Researcher: The target is an SCP2 sterol-binding domain-containing protein, with the sequence: MADSGTGGIGGASGAEGIAGLDFASVTPEEFAKIVKGLSGKEITEIAQDGELRARILAEVFARMERQFKPDVAGSLKALIRWKITGVEEVVYETEIAEGTCTVREGRSDAEPRVTLIMSDAEFLKLVSGNASPVTMFMMRKVKIAGDVALASGLTRYFDIPKA

The starting nanobody, numbered sequentially along its chain, is: QVQLQESGGGLVQAGGSLRLSCAASGSIFSVLAMGWYRQAPGKQRELVAAIDLRGQAAYANSVKGRFTISRDNAANTVYLQMNSLKPEDTAVYYCNVLVLEPGEDPGQYWGQGTQVTVSS

Predicted structure:
Amino acid sequence: MADSGTGGIGGASGAEGIAGLDFASVTPEEFAKIVKGLSGKEITEIAQDGELRARILAEVFARMERQFKPDVAGSLKALIRWKITGVEEVVYETEIAEGTCTVREGRSDAEPRVTLIMSDAEFLKLVSGNASPVTMFMMRKVKIAGDVALASGLTRYFDIPKA
Amino acid sequence: QVQLQESGGGLVQAGGSLRLSCAASGSIFSVLAMGWYRQAPGKQRELVAAIDLRGQAAYANSVKGRFTISRDNAANTVYLQMNSLKPEDTAVYYCNVLVLEPGEDPGQYWGQGTQVTVSS
């Protein structure tokens, strides 16, 4: 009986913690703690369940809209394309304009100001505050095309604990 | 074209201190991040510390509390203050910078390396 590839995570507490999470109400600090408690291997194993992966990504991106800080963003206008790699690439776009932030799944015809390419694990670490953007880029854990200055400071526009 | 000038290495007794410097010059639009890597003989190069243009720093676990990275944006220069040095810190230290170039992906540039040797 082979348990290592069956999708379970250490007695299911890691998977249960994020799978059942109310993304709309969890505090930034609680989300950071939950993601910190997941190993990279555990995140990769969660991501092999395509339905769970899709739901988590959708919830995390929806949370990004709710965490947006209009006052910090000011007059920022940016279309950000996220390419989340893994078994299958998933694309999301974040549009910041006129003090609002909207998110959609998929690739539009618009030209993004910046494109960010990273794994599921690196994405969760970045958006939860468990990794510094500068460290991720210097270690080539994220690829950035376009406005790198925007990308390097991107998390400041959202209610995310500092790494 | 970006050129890096490193300095500050050498031989020091365990428990001692050294300060590394690296200045970036040339065709630079913006230096987005600067950092230090090290490579001991027979080992893979590893990140030691990195700092972004706003001064936010990150450190390898092995050097936290002993090393401090800082930068002077006007001079495009990064410093690594290395305190409480251990023989395990012996390595060639490489400056690395992330430079934004117009119309292209950002580029990483490497220094030639400076030897740090910590004797017991």

Modeller: All the structures and outcomes here are computed predictions, assessed at the binding interface, and none is a measurement.

Researcher: The first trial is L98G, in the binder's CDR3, where the leucine only grazes the target's F137. What happens?

Modeller: Predicted affinity falls relative to the starting design, and the model finds no convincing placement for the binder. Glycine removes a hydrophobic side chain and loosens the backbone, either of which could unsettle the loop.

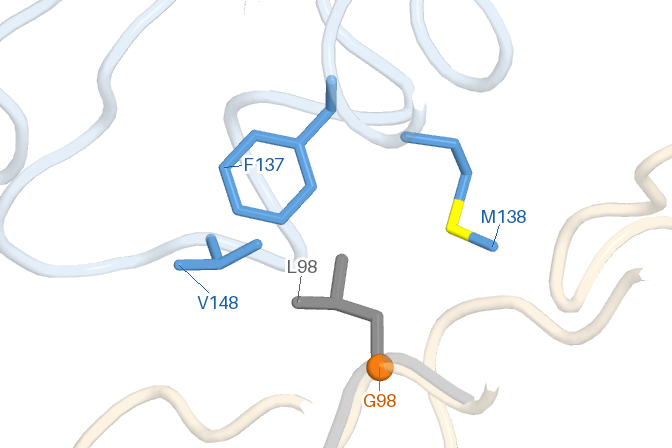
L98G is overlaid on the earlier pose near target F137, M138 and V148, with the old side chain gray, the new residue orange and the target's residues blue. Throughout, dashed lines are the polar contacts of just the one model drawn; some don't hold up in repeat predictions, and the text doesn't count them.

Researcher: In CDR2, the binder's D52 rests against the target's V134. What does D52N do?

Modeller: It scores below the starting design, with no reliable pose. Asparagine is close to aspartate in size, so the negative charge or the arrangement of hydrogen-bond acceptors probably matters.

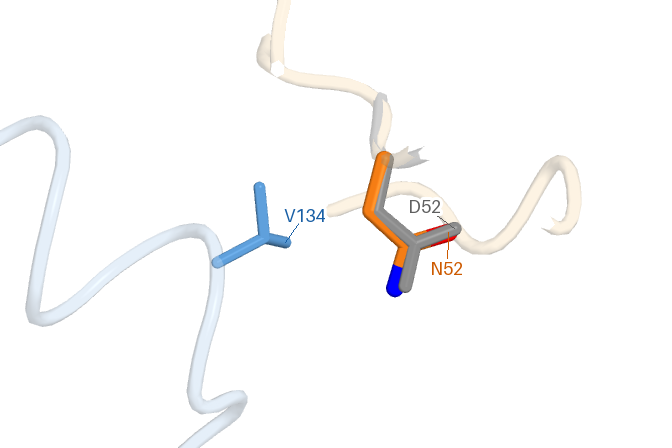
D52N is overlaid on the earlier pose beside target V134.

Researcher: And P106Y? That CDR3 proline lies against the target's V148.

Modeller: The variant is more likely to bind, by the model, and becomes the best design so far. The tyrosine keeps the contact with target V148. Its broad ring may cover this hydrophobic helix residue more fully than proline can.

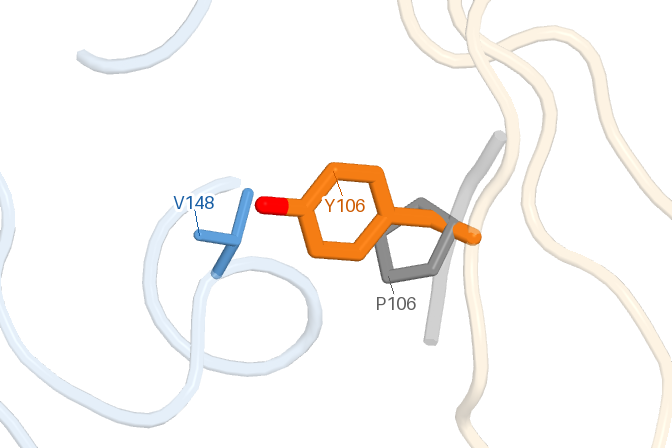
P106Y is shown beside target V148, with the old binder overlaid on the new pose.

Researcher: With that tyrosine in place, what about A58R? The CDR2 alanine lightly touches the target's T135 and M139.

Modeller: Predicted affinity drops sharply from the best design so far, and the binder has no dependable placement. Arginine is long and charged, and probably fits poorly where a methyl group sits next to the target's helix.

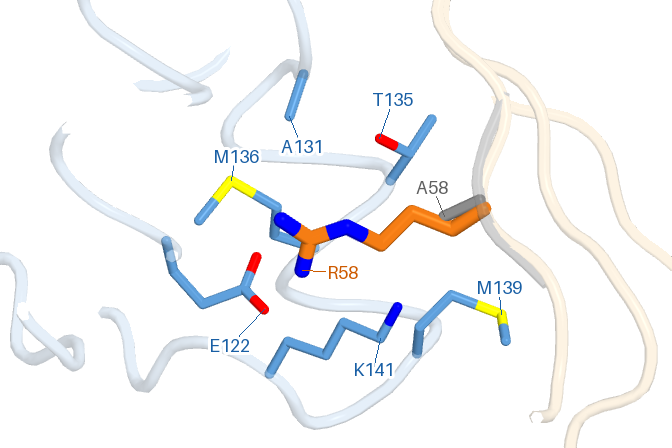
A58R is overlaid on the earlier pose among target residues including T135, M136, M139 and K141.

Researcher: The binder's I51, also in CDR2, just brushes the target's T135. How does I51H fare?

Modeller: It scores below the best design so far, and its pose is uncertain. So faint a contact hardly explains that. In nanobodies this isoleucine usually points into the core, so a polar ring might disturb the support beneath CDR2.

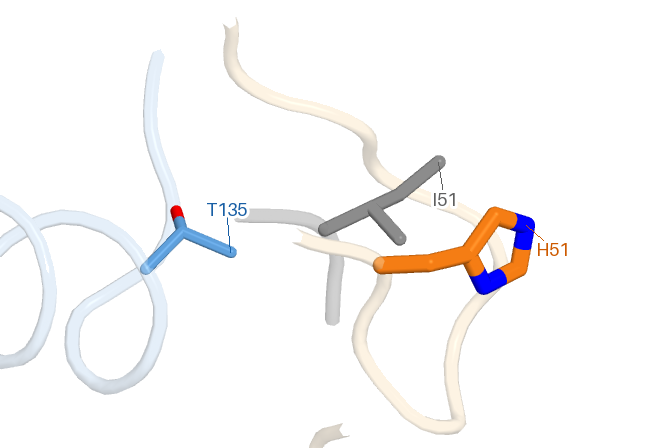
I51H is shown near target T135.

Researcher: Take A33F/N96L. The binder's A33, in CDR1, nestles against target V134 and M138, while its N96, in CDR3, skims target M138.

Modeller: The pair is much less likely to bind, by the model, and no trustworthy pose emerges. Both new side chains suit a greasy surface chemically, but phenylalanine may be too bulky for the alanine's space. Losing the asparagine could also be responsible.

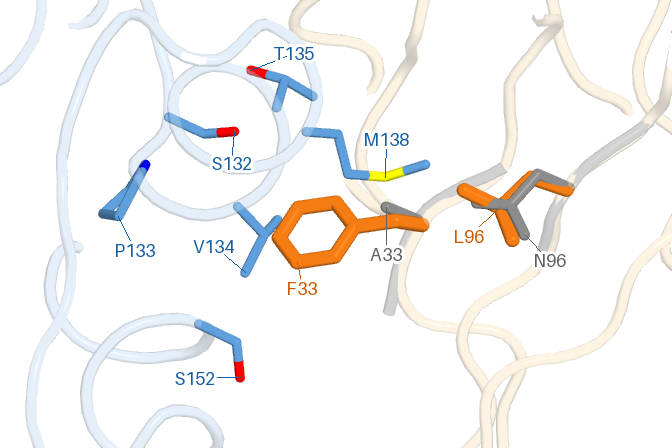
A33F/N96L is overlaid on the earlier pose near target residues including V134, T135 and M138.

Researcher: What about A50N/R54D in CDR2? The alanine contacts target T135 and M138, and the arginine sits near another positive charge, the target's R156.

Modeller: Predicted affinity is about the same, so the best design so far stays. The binder adopts a different pose, however, with its N50 against target V148 and its D54 forming a salt bridge with target R140. These new contacts may simply offset those of the old arrangement.

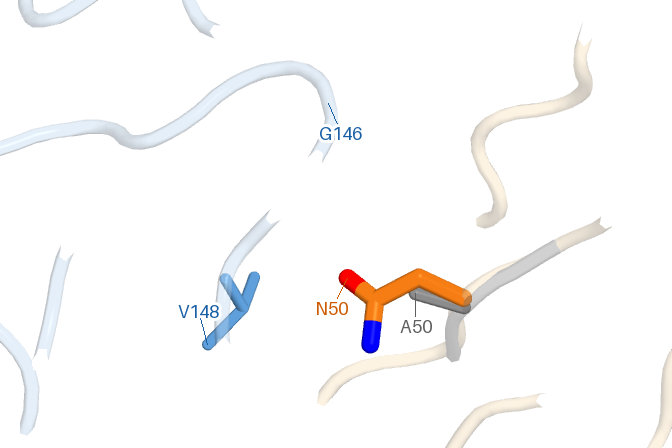
A50N is shown near target G146 and V148, with the old binder overlaid on the new pose.

Researcher: How about A33V/I51Y? Again, the binder's alanine meets target V134 and M138, and its isoleucine has only slight contact with target T135.

Modeller: This scores far below the best design so far and leaves the pose unresolved. Valine could crowd the target's helix, or tyrosine could disrupt the binder's core. Since a ring at binder position 51 already scores lower by itself, the valine cannot be singled out.

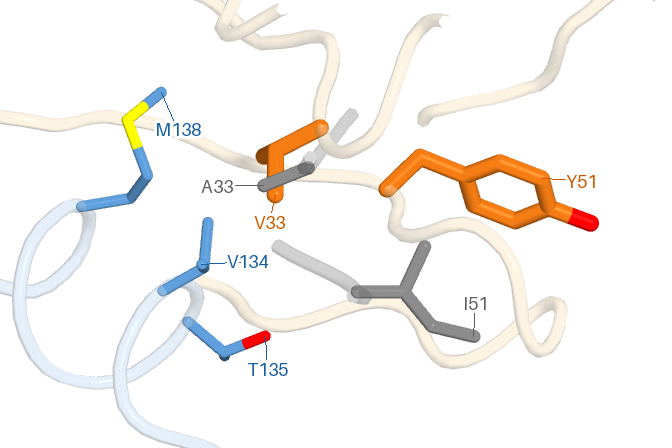
A33V/I51Y is shown with target V134, T135 and M138.

Researcher: In G55R/Y106I, the CDR2 glycine is just within reach of target K162, and the CDR3 tyrosine leans on target V148. What is the outcome?

Modeller: The pair is expected to reduce affinity, and the model cannot settle on a pose. Arginine would bring positive charge toward the target's lysine, while isoleucine gives up the aromatic ring. Either is a plausible cause.

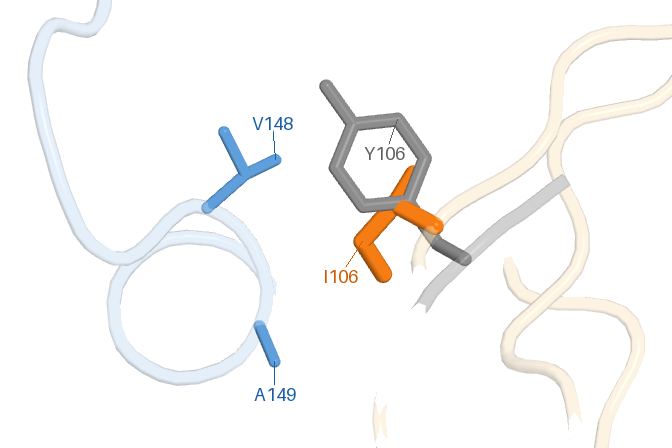
Y106I is shown beside target V148 and A149.

Researcher: In the best design so far, the binder's D52 hydrogen-bonds to target S132 and lies against target V134 and T135. What does D52R do?

Modeller: Predicted affinity falls steeply, with no credible placement. Arginine reverses the charge and needs much more room. Together with the asparagine result, this suggests that the start of this target helix favors a short, acidic partner.

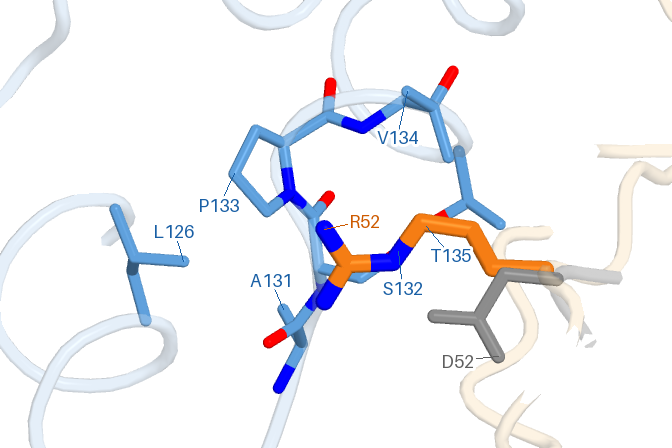
D52R is overlaid on the earlier pose among target residues including S132, P133, V134 and T135.

Researcher: Consider L32F/A50L/R54S/N96Y. The binder's L32, in CDR1, grazes target V134 and S152, and its A50 contacts target T135 and M138. Its R54 is near target R156, and its N96 brushes target M138.

Modeller: The combination is far less likely to bind, by the model, and its pose is unreliable. Three of the replacements add bulk around the same target helix, so crowding is a reasonable guess, though no single one can be blamed.

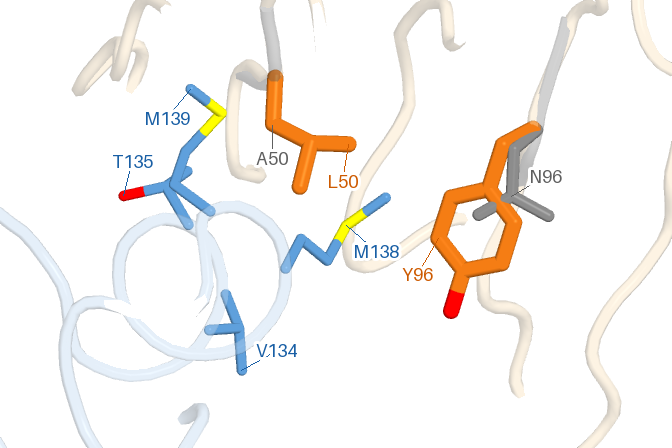
A50L and N96Y are overlaid on the earlier pose near target V134, T135, M138 and M139.

Researcher: What does R54T do by itself, given that the binder's arginine is close to the like-charged target R156?

Modeller: It scores level with the best design so far and is not carried forward. The threonine only skims target R156, and the pose shifts. Binder L47 gains contact with target T135, and binder Q108 hydrogen-bonds to target R140. Meanwhile, binder A50 leaves target T135, and the hydrogen bonds from binder D52 and Q56 to target S132 and G129 disappear. The gains and losses seem to cancel.

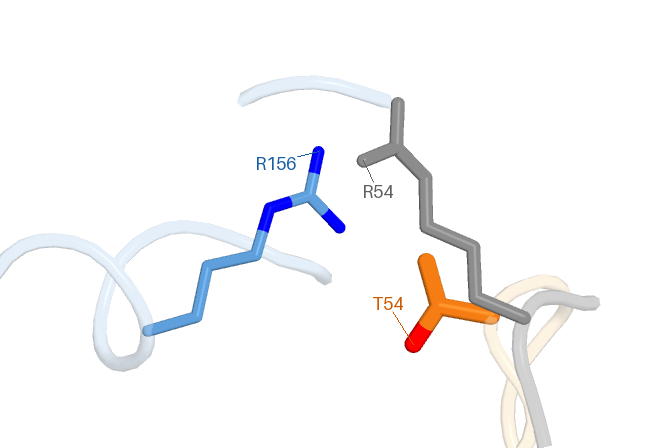
R54T is shown near target R156, with the old binder overlaid on the new pose.

Researcher: And L98A? In the best design so far, this CDR3 leucine makes glancing contact with the target's V134.

Modeller: It is expected to reduce affinity greatly, and no firm pose remains. Alanine lacks glycine's flexibility, so the two results together point to the missing leucine side chain. It may fill hydrophobic space or brace CDR3 more than its light contact suggests.

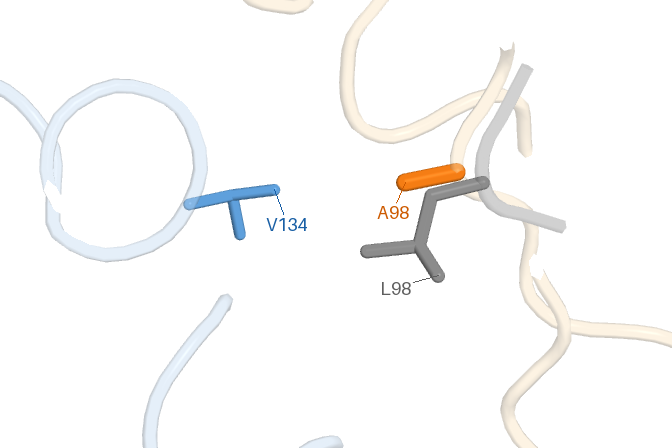
L98A is shown near target V134.

Researcher: The binder's Q56, in CDR2, hydrogen-bonds to the backbone of target G129 and rests on target S132. What happens with Q56Y?

Modeller: Predicted affinity rises, making this the best design so far. The tyrosine spreads across target N130, A131 and S132, and its flat ring probably suits this loop of small residues. Elsewhere, binder L32 settles against target V134 and binder E104 against target D147, while binder A50 loses contact with target T135.

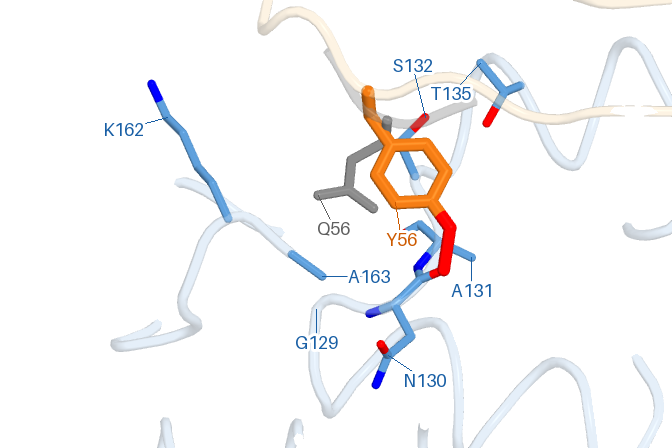
Q56Y is shown with target residues including G129, N130, A131, S132 and K162.

Researcher: Building on that, what about Y59H/N96R? The CDR2 tyrosine lightly touches target M139, and the CDR3 asparagine lightly touches target M138.

Modeller: The variant scores far below the best design so far and cannot be placed with confidence. A charged arginine may be poorly tolerated beside the target's methionine, though the histidine could contribute. Every variant altering binder N96 scores much lower, but each carries other replacements too.

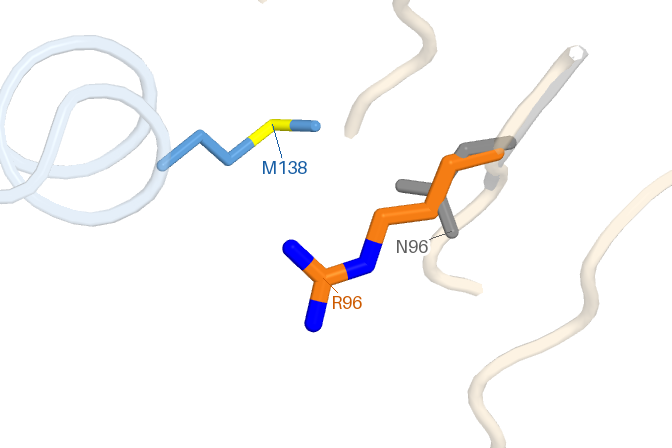
N96R is overlaid on the earlier pose beside target M138.

Researcher: How does G55D/E104Y fare? The binder's glycine now has no consistent target contact, and its CDR3 glutamate lies against target D147, another negative charge.

Modeller: The pair is expected to enhance affinity greatly and becomes the best design so far. Binder Y104 stays against target D147 and forms a backbone-to-backbone hydrogen bond with target V148. Binder D55 just reaches target K162, while binder L32 loses its contact with target V134. Removing the repulsion between the acids probably helps, as may placing an acid near the lysine, but their shares cannot be separated.

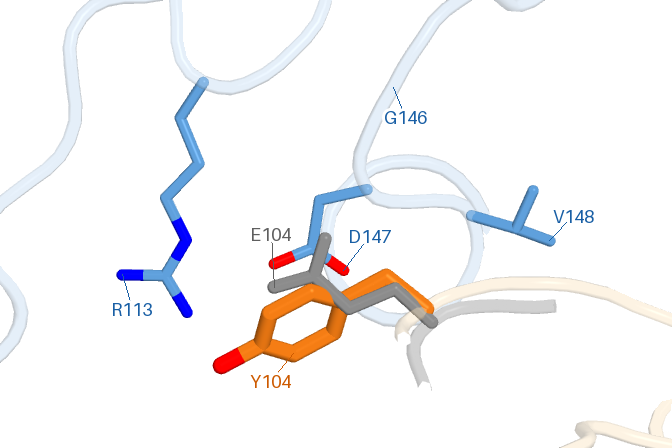
E104Y is shown with target R113, G146, D147 and V148.

Researcher: What about L32I/A33G/A57T/G103S? The binder's L32 now rests on target S152, and its A33 only brushes target V134 and M138. Neither A57 in CDR2 nor G103 in CDR3 has a lasting target contact.

Modeller: This scores above the best design so far, and all four replacements are kept. Binder I32 sits against target V134, G33 keeps the same light contacts, T57 grazes target T135, and S103 still has no steady partner. Binder D52 gains contact with target V134, and binder R54 and D55 make backbone hydrogen bonds with target K162. The CDR1 changes may let CDR2 seat more closely, although no replacement is tested alone.

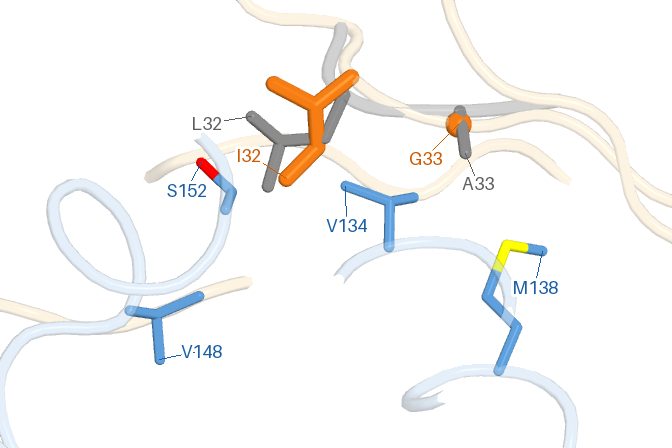
L32I/A33G is shown with target V134, M138, V148 and S152.

Researcher: Which design is best overall?

Modeller: That last one, which carries L32I/A33G/G55D/Q56Y/A57T/G103S/E104Y/P106Y. It scores far above the starting design, and its predicted interface is confident. Its sequence is: QVQLQESGGGLVQAGGSLRLSCAASGSIFSVIGMGWYRQAPGKQRELVAAIDLRDYTAYANSVKGRFTISRDNAANTVYLQMNSLKPEDTAVYYCNVLVLEPSYDYGQYWGQGTQVTVSS

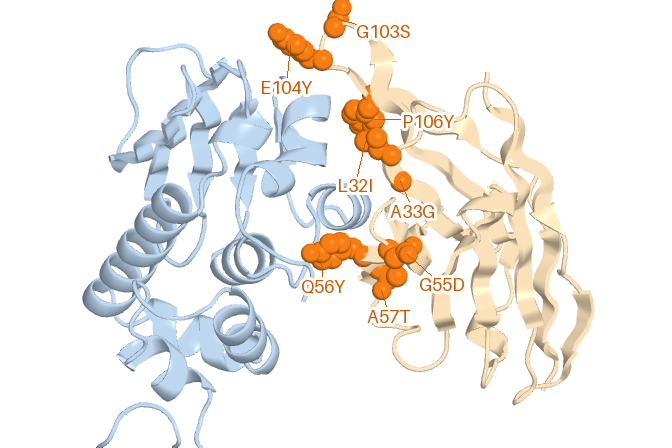
The whole final complex is shown with the target pale blue, the binder pale orange and the side chains that differ from the start as orange spheres.

Researcher: So what does this target want from a binder?

Modeller: The predictions favor hydrophobic cover for its helices, using side chains of modest size. In the final model, binder I32 meets target V134, and binder L98 meets target F137 and M138. The framework's L47 covers target M138 and M139, flanked by the small A50 and A58. Binder L100 lies on target V148 and A149.

Around that center, the predictions favor tyrosines. Binder Y106 covers target F137 and V148, and binder Y104 rests on target D147 while pairing with the backbone of target V148. Binder Y56 lies along the target loop from G129 to S132, hydrogen-bonds to its backbone and reaches target K162.

The favored polar contacts come largely from CDR2. Binder D52 hydrogen-bonds to target S132 and appears to need its short acidic side chain. Binder R54 bonds to target T155 and, like D55, makes a backbone hydrogen bond with target K162, though position 54 tolerates threonine in an earlier design.

The predictions argue against shrinking binder L98, putting asparagine or arginine at 52, arginine at 58 or histidine at 51. Less certainly, because the evidence comes from combined replacements, they favor keeping binder position 33 very small, leaving N96 alone, and avoiding an acid opposite target D147 or extra positive charge near target K162.